Editing a minibinder against the chaperone DnaJ

A protein surface that mixes greasy and charged side chains poses an awkward problem for a binder. Covering the nonpolar groups is usually favorable, but any polar neighbor covered along with them loses its water and needs a new partner. The site studied here, on the molecular chaperone DnaJ from Alphaproteobacteria, was of this kind: a mostly helical surface where isoleucine, alanine and methionine lay among arginine, aspartate, threonine and glutamine.

The target sequence was: MHPQIRQWKLAIERFYATPDPDYREMARMVAEIAATDLDETLRQAAAQVLPILRRAALTSADRRTRVMALRRLGIIGDALHMLAMPLFGRRGLAPKAPTQEDQYRQLLGLPLGRRLATTEIHQAFKHAAKTAHPDGGGNGPAFHELAAARDALIRHH

The starting binder, 71 residues long, was: SRSRRLIDEILDLANRLSASAAKTVRKIYMAIFMGDSEQFRRRKERLARLDSSEDARRIIRLAEERRRLYQ

Predicted starting complex, target first:
């Protein structure tokens, strides 16, 4: 999870847990979210929510305005929760620790819940190898890890 | 709350989909809270093209229910 997304989620949780929360401080945080370059959709949503939070921060704010601000802020909390969700290309398997074969399939971007043809494994390896890191640095697998996964999956077919 | 339960169910179902379909589900949800009806429609249609499973159809129904809470 990106550290900034975690910090914003926690701040919103503290806001809801606080009996008399600081709407001005939350509006400043949502303005920070509206200026982020992490995600365009999050930025746009924060920009839309910001005005109601600023109105709720005024001493003249009525109860209806504050209720609407809380409702709209919940949308930002939900957006942050959704952005923290890992994206996985899976169908079928329950959320258990993956088997060794599941790990190899995931590494090559192969489906978990069906039989694989040998040509399918080779094509997946070829595609994945195009973006492989030379030594396993960064966010992707190293070429030797992809080759080992391919060999392991082929050995079982 | 009811809103939070719907989101949790949508996230659970999205974890069962392909990466491209799960990314589309995220964009459906973003369209809901931005109030962008055209993007909501477009993203639902995109999901239906990417995944015809019952999980994807259930996600669409739940997303429509969630959207109505803001009307």
């Amino acid at each position: 999870m990106h550290p900034q997304i975690r910090q914003w989620k926690l701040a919103i949780e503290r806001f809801y847990a606080t009996p008399d929360p600081d709407y001005r401080e939350m509006a400043r945080m949502v303005a920070e979210i509206a200026a982020t370059d992490l995600d365009e959709t999050l930025r746009q949503a924060a920009a839309q929510v910001l005005p109601i939070l600023r109105r709720a921060a005024l001493t003249s704010a009525d109860r209806r305005t504050r209720v609407m601000a809380l409702r709209r802020l919940g949308i930002i909390g939900d957006a942050l929760h959704m952005l923290a969700m890992p994206l996985f290309g899976r169908r079928g398997l329950a959320p258990k620790a993956p088997t060794q074969e599941d790990q190899y399939r995931q590494l090559l971007g192969l489906p978990l819940g069906r039989r694989l043809a040998t040509t399918e494994i080779h094509q997946a390896f070829k595609h994945a190898a195009k973006t492989a890191h030379p030594d396993g640095g960064g966010n992707g697998p190293a070429f030797h890890e992809l080759a080992a996964a391919r060999d392991a999956l082929i050995r079982h077919h | 709350s009811r809103s939070r339960r719907l989101i949790d169910e949508i996230l659970d179902l999205a974890n069962r989909l392909s990466a491209s379909a799960a990314k589309t589900v995220r964009k459906i949800y973003m369209a809901i809270f931005m109030g962008d009806s055209e993007q909501f429609r477009r993203r639902k249609e995109r999901l239906a093209r990417l995944d015809s499973s019952e999980d994807a159809r259930r996600i669409i129904r739940l997303a429509e229910e969630r959207r109505r809470l803001y009307q």

All structures and effects described here came from computer prediction, and none was measured. Each mutant was made from the current lead, the best design up to that point. At first this was the starting binder, which could not be placed on the target with confidence.

The first mutant, S53T, was predicted to leave binding about the same. The edit added a methyl group to a serine in a binder loop while keeping a hydroxyl. Neither version had a reliable position on the target, so no contacts could be assigned, and the starting binder remained the current lead.

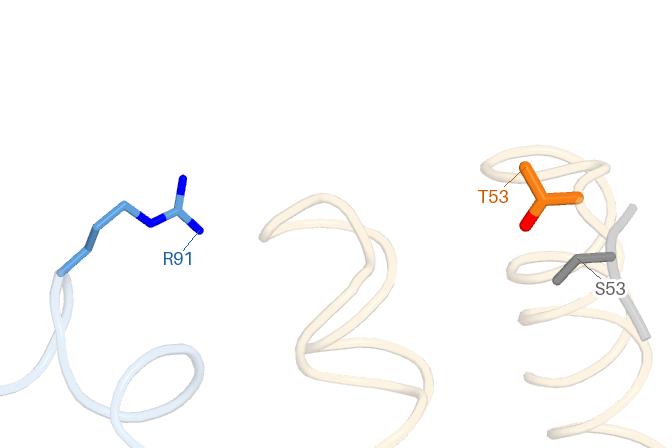
The S53T edit is shown with target Arg91, with the old side chain in gray, the new one in orange and the target residue in blue. Each close-up shows one of several predicted models, with close polar atoms joined by dashes; a bond that most other predictions lack is treated as absent in the text.

S53R, at the same loop position, had no appreciable effect on expected affinity. Arginine offered a much longer reach and a positive charge, but the arrangement of the complex stayed uncertain, and the edit was not kept.

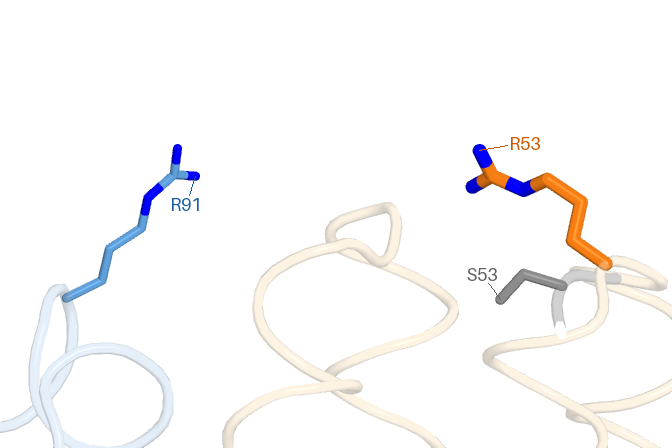
The S53R edit is shown with target Arg91.

With F33A, in the binder's second helix, predicted binding was essentially unchanged. A large aromatic side chain was cut back to a methyl group. Since there was no dependable interface before or after, the result said little about what the ring might do in a well-seated binder. Phe33 was retained.

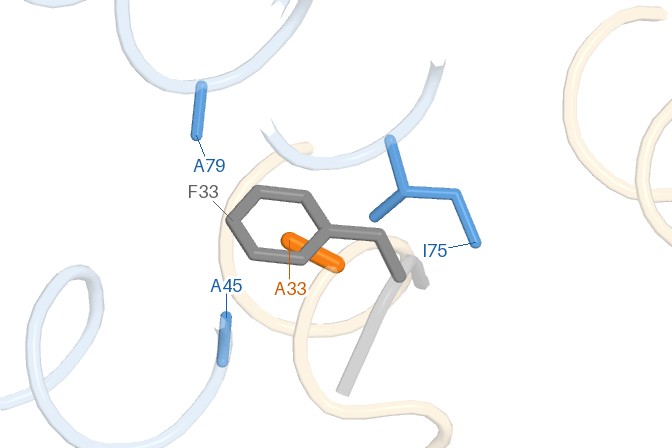
The F33A edit is drawn with target Ala45, Ile75 and Ala79.

R26K, also in the second helix, was expected neither to enhance nor to reduce affinity. Lysine preserved the positive charge while offering fewer hydrogen bond donors than arginine. The binder's placement was still unresolved, and the current lead kept Arg26.

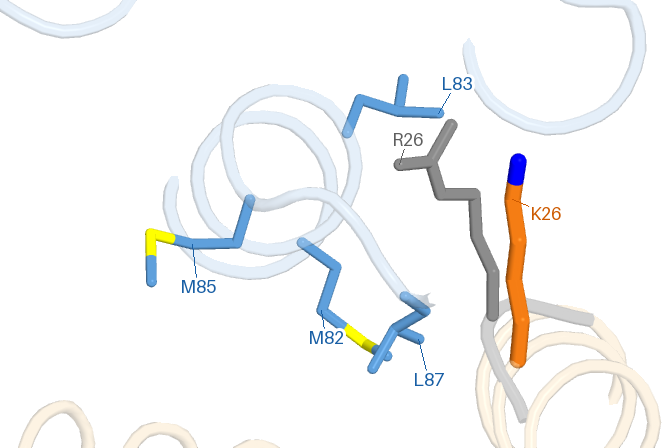
The R26K edit appears with target Met82, Leu83, Met85 and Leu87.

The S53G mutant came out about level with the current lead in predicted binding. Glycine removed the side chain and would have allowed the loop more freedom, yet no trustworthy complex emerged. Threonine, arginine and glycine had now behaved alike, suggesting that this position was not what limited the starting binder.

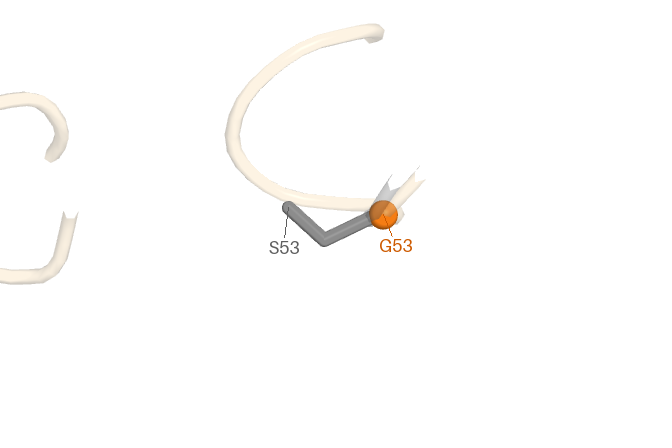
The S53G edit is shown with the old binder laid onto the new pose and no target residue near enough to draw.

D8W, in the binder's first helix, was predicted to impair binding. A small, negatively charged side chain became a bulky aromatic one. With neither design reliably docked, contacts could not explain the decline, and Asp8 stayed.

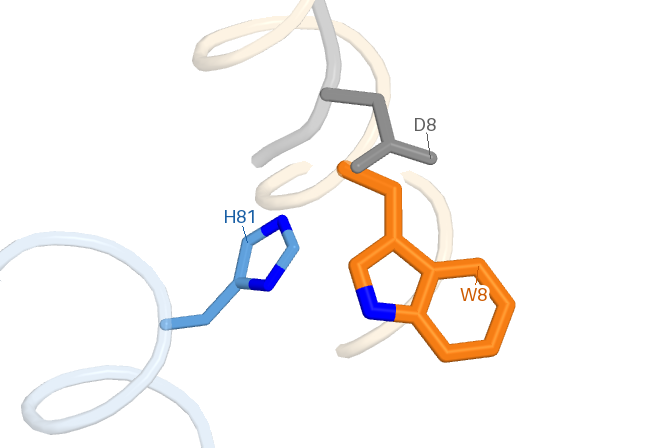
The D8W edit is shown with target His81.

M34P made little difference to expected affinity. Proline lacks a backbone amide hydrogen and tends to disturb helices, so it was a drastic replacement for a methionine in the binder's second helix. There was no well-defined interface to disturb, however, and none appeared. The starting binder was still the current lead.

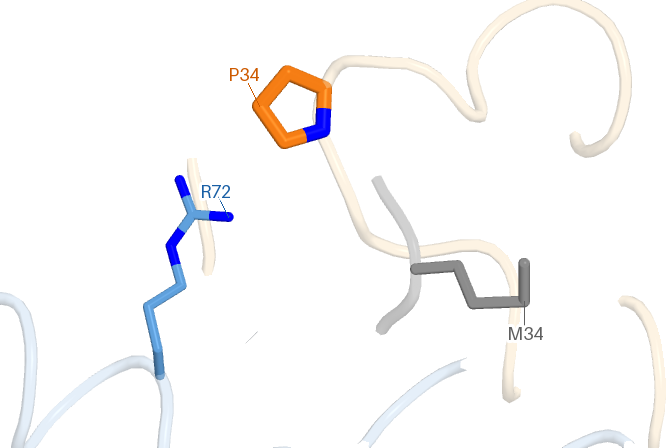
The M34P edit is shown with target Arg72, with the old binder laid onto the new pose.

M34E, at the same position, was predicted to improve binding greatly. For the first time the binder took up a credible position, with its Glu34 hydrogen bonding to target Thr41 and resting against both Thr41 and Gln44. Glutamate resembles methionine in having a flexible stem of two methylene groups, but it ends in a carboxylate, a strong hydrogen bond acceptor. That tip plausibly suited this polar patch and helped fix the binder's orientation. Simply removing methionine seemed insufficient, since proline had brought no gain. This mutant became the current lead.

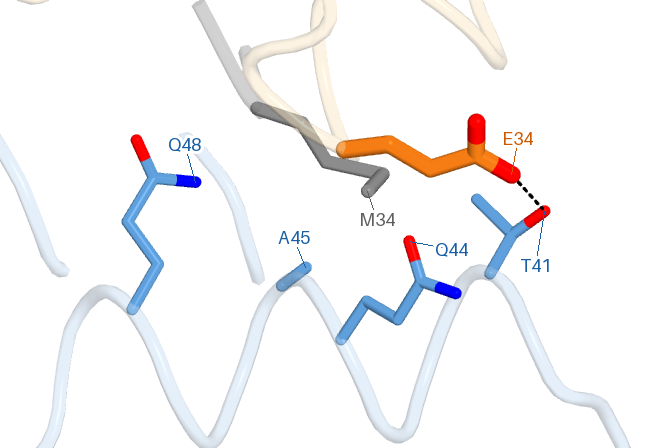
The M34E edit is drawn with target Thr41, Gln44, Ala45 and Gln48.

Y70E, in the binder's fourth helix, was expected to reduce affinity sharply. In the current lead, Tyr70 lay against target Gly74, Ile75 and Asp78 and formed a hydrogen bond with Asp78. With glutamate there, the binder could no longer be placed reliably. The edit probably cost the packing of the ring, and it would also have brought a negative charge toward the target aspartate in place of a hydrogen bond donor. It was discarded.

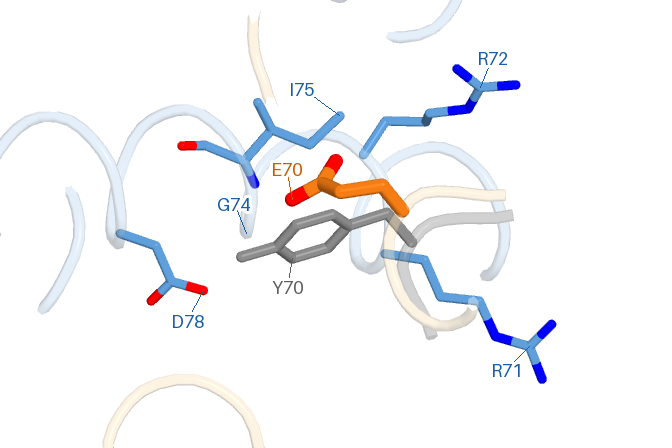
The Y70E mutant is laid onto the earlier design's pose, with target Arg71, Arg72, Gly74, Ile75 and Asp78 drawn.

Y70S was predicted to impair binding severely, and it too left the docking uncertain. Serine is uncharged and has a hydroxyl of its own, so charge repulsion could not account for both results at this position. The common loss was the aromatic ring, which likely served both to cover the surface around target Gly74 and Ile75 and to carry a hydroxyl out to Asp78. The current lead kept Tyr70.

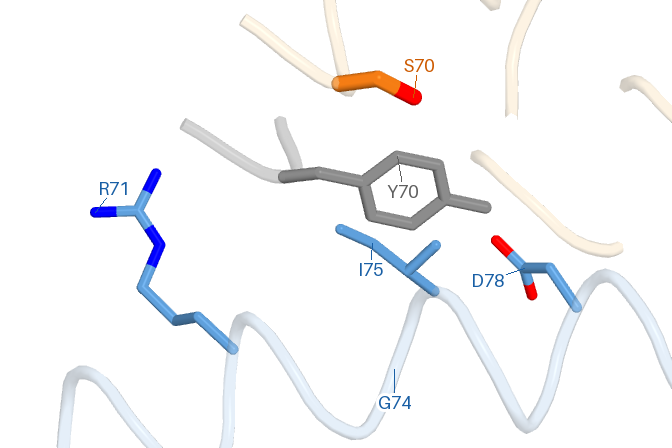
The Y70S edit is shown with target Arg71, Gly74, Ile75 and Asp78.

For S3G, near the start of the binder's first helix, the prediction was a large improvement in binding. Ser3 had formed a hydrogen bond with target Asp78, whereas Gly3 only grazed that residue. The contacts alone did not explain why giving up a hydrogen bond should help. One possibility was that removing the side chain let neighboring binder groups settle more comfortably around the aspartate. The edit was carried forward alongside M34E in the new current lead.

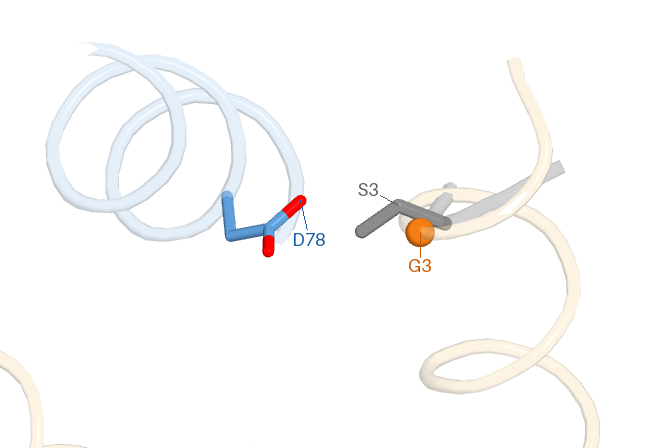
The S3G edit appears with target Asp78.

I7V, one turn further along the first helix, was expected to reduce affinity. Binder Ile7 sat against target Asp78, and valine kept that contact. Both side chains are branched and nonpolar, but valine is one carbon smaller, so it may have filled the space less snugly. Ile7 was retained.

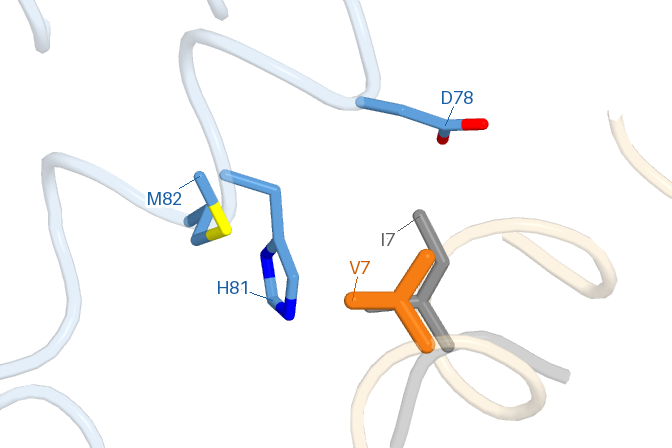
The I7V edit is drawn with target Asp78, His81 and Met82.

Y29L, in the binder's second helix, was expected to enhance affinity substantially. Tyr29 had packed against target Met82, and Leu29 did the same. Because the partner was unchanged, the gain presumably lay in the quality of the fit: a compact aliphatic side chain may nestle against methionine more easily here than a long, rigid ring with a polar tip. The current lead now carried S3G, Y29L and M34E.

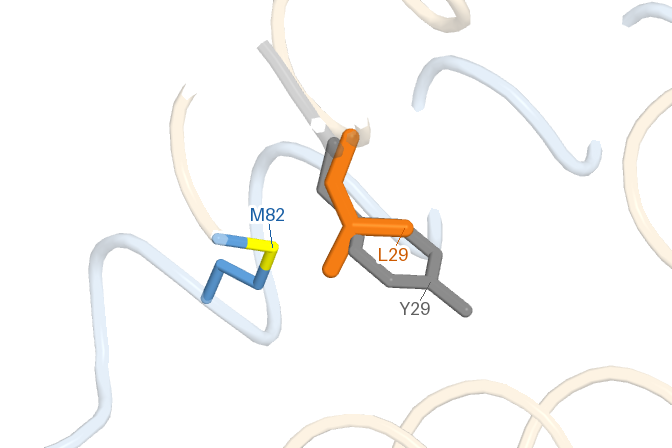
The Y29L edit is shown with target Met82.

I7V was then made in this new background, where it was again predicted to impair binding. Valine still touched target Asp78, as isoleucine had, but binder Arg4 lost its salt bridge to Asp78 and its hydrogen bond to the backbone of target Gly77. Isoleucine may have helped hold the first helix where Arg4 could reach those partners. The earlier valine mutant had declined without those losses, though, so looser packing was the simpler reading of both results. The edit was dropped.

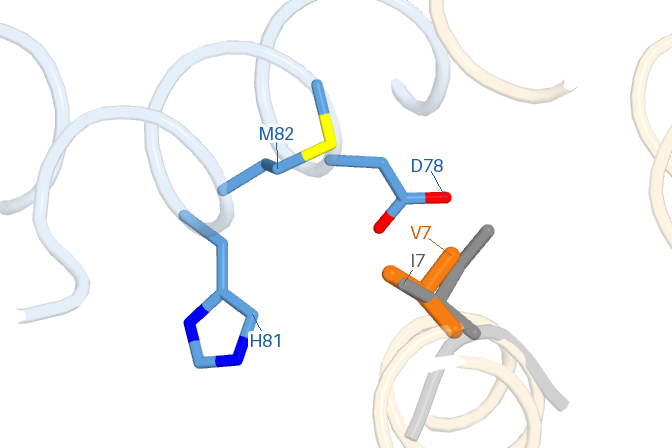
The I7V edit, in the binder carrying Leu29, is shown with target Asp78, His81 and Met82.

R66L, in the fourth helix, left expected affinity roughly where it was. Binder Arg66 had formed a salt bridge with target Asp78, which leucine hardly reached. Binder Arg4 also gave up its links to target Asp78 and the Gly77 backbone, pairing with target Glu13 instead. The new salt bridge may have offset the losses, or the old ones may have been worth little, as is common for charge pairs exposed to water. The current lead was unchanged.

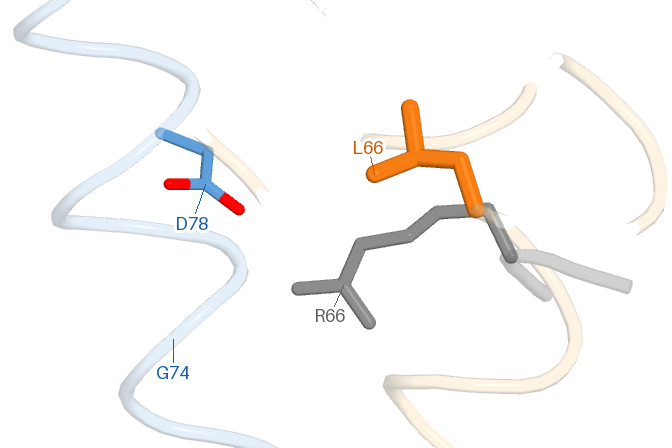
The R66L edit appears with target Gly74 and Asp78.

E34M, which restored the original methionine, was predicted to impair binding by a wide margin. Met34 lay against target Thr41, Gln44 and Ala45, but the hydrogen bond that glutamate had made to Thr41 was gone, and the binder shifted. Its Phe33 lost contact with target Thr41 and Ile75, along with a hydrogen bond from its backbone to target Gln48. In the new position, binder Asn15 touched target Phe88 and hydrogen bonded to its backbone, while binder Arg26 met target Leu87, but these additions did not compensate. The reversal supported the idea that Glu34 held the second helix in register, even with the other two edits present. Glutamate stayed.

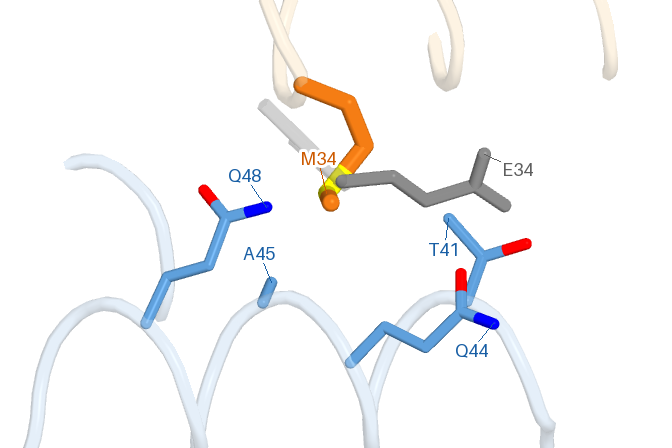
The E34M edit is drawn with target Thr41, Gln44, Ala45 and Gln48.

Y70S, repeated on the current lead with its three edits, was expected to reduce affinity greatly. This time the complex remained defined well enough to inspect. Like tyrosine, binder Ser70 made a backbone hydrogen bond to target Arg72 and touched Ile75, but it lost the packing against Gly74 and Asp78 and the hydrogen bond to Asp78. Elsewhere, binder Arg4 gained a salt bridge with target Glu13 and binder Arg26 gained contact with target Leu87, without making up the difference. Serine was apparently too short to do the work of tyrosine in either background, and the edit was not adopted.

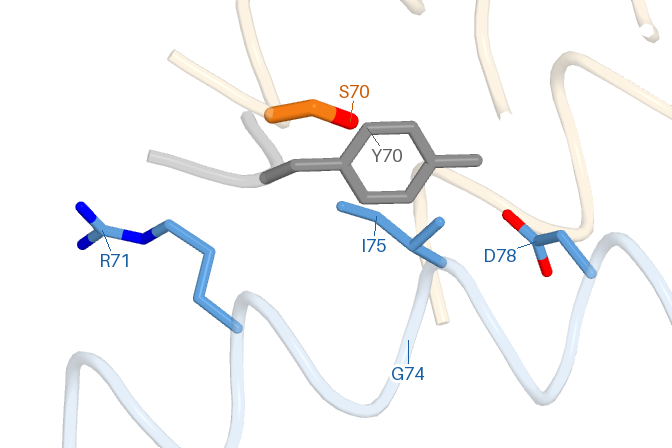
The Y70S edit, in the binder carrying Gly3 and Leu29, is shown with target Arg71, Gly74, Ile75 and Asp78.

The best design overall combined S3G, Y29L and M34E. It was predicted to bind far better than the starting binder, through a confidently modelled interface.

Its sequence was: SRGRRLIDEILDLANRLSASAAKTVRKILMAIFEGDSEQFRRRKERLARLDSSEDARRIIRLAEERRRLYQ

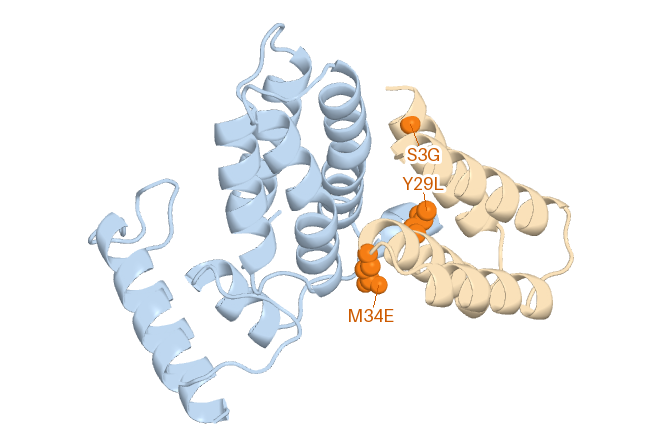
The whole final complex is shown with the target in pale blue, the binder in pale orange and the S3G, Y29L and M34E positions as orange spheres.

Taken together, the predictions favored a binder that covered the target's nonpolar patch and secured it with well-placed hydrogen bonds. The clearest preferences were for glutamate at binder position 34, accepting a hydrogen bond from target Thr41, and tyrosine at position 70, lying across target Gly74 and Ile75 and reaching Asp78. Leucine was favored over tyrosine at position 29 against target Met82, isoleucine over valine at position 7, and glycine over serine at position 3.

Other binder positions were supported mainly by the final model. Phe33 spread across target Thr41, Ile75, Asp78, Ala79 and Met82, suggesting a place for a large nonpolar side chain, although it was never edited in a well-seated binder. Binder Leu11 packed against target Met85 and Arg90, and binder Met30 against target Thr41. The binder's Arg4 and Asp8 both hydrogen bonded to target His81. Its Arg4 and Arg66 paired with target Asp78, but those salt bridges looked replaceable, and Arg4 also sat near the like charge of target Lys9.

The choices to avoid, by these predictions, were methionine at binder position 34, serine or glutamate at 70, valine at 7 and, on the weaker evidence of an uncertain complex, tryptophan at 8. Extra contacts did not in themselves raise expected affinity, which seemed to depend more on each side chain having the size and polarity to suit its own patch of the target.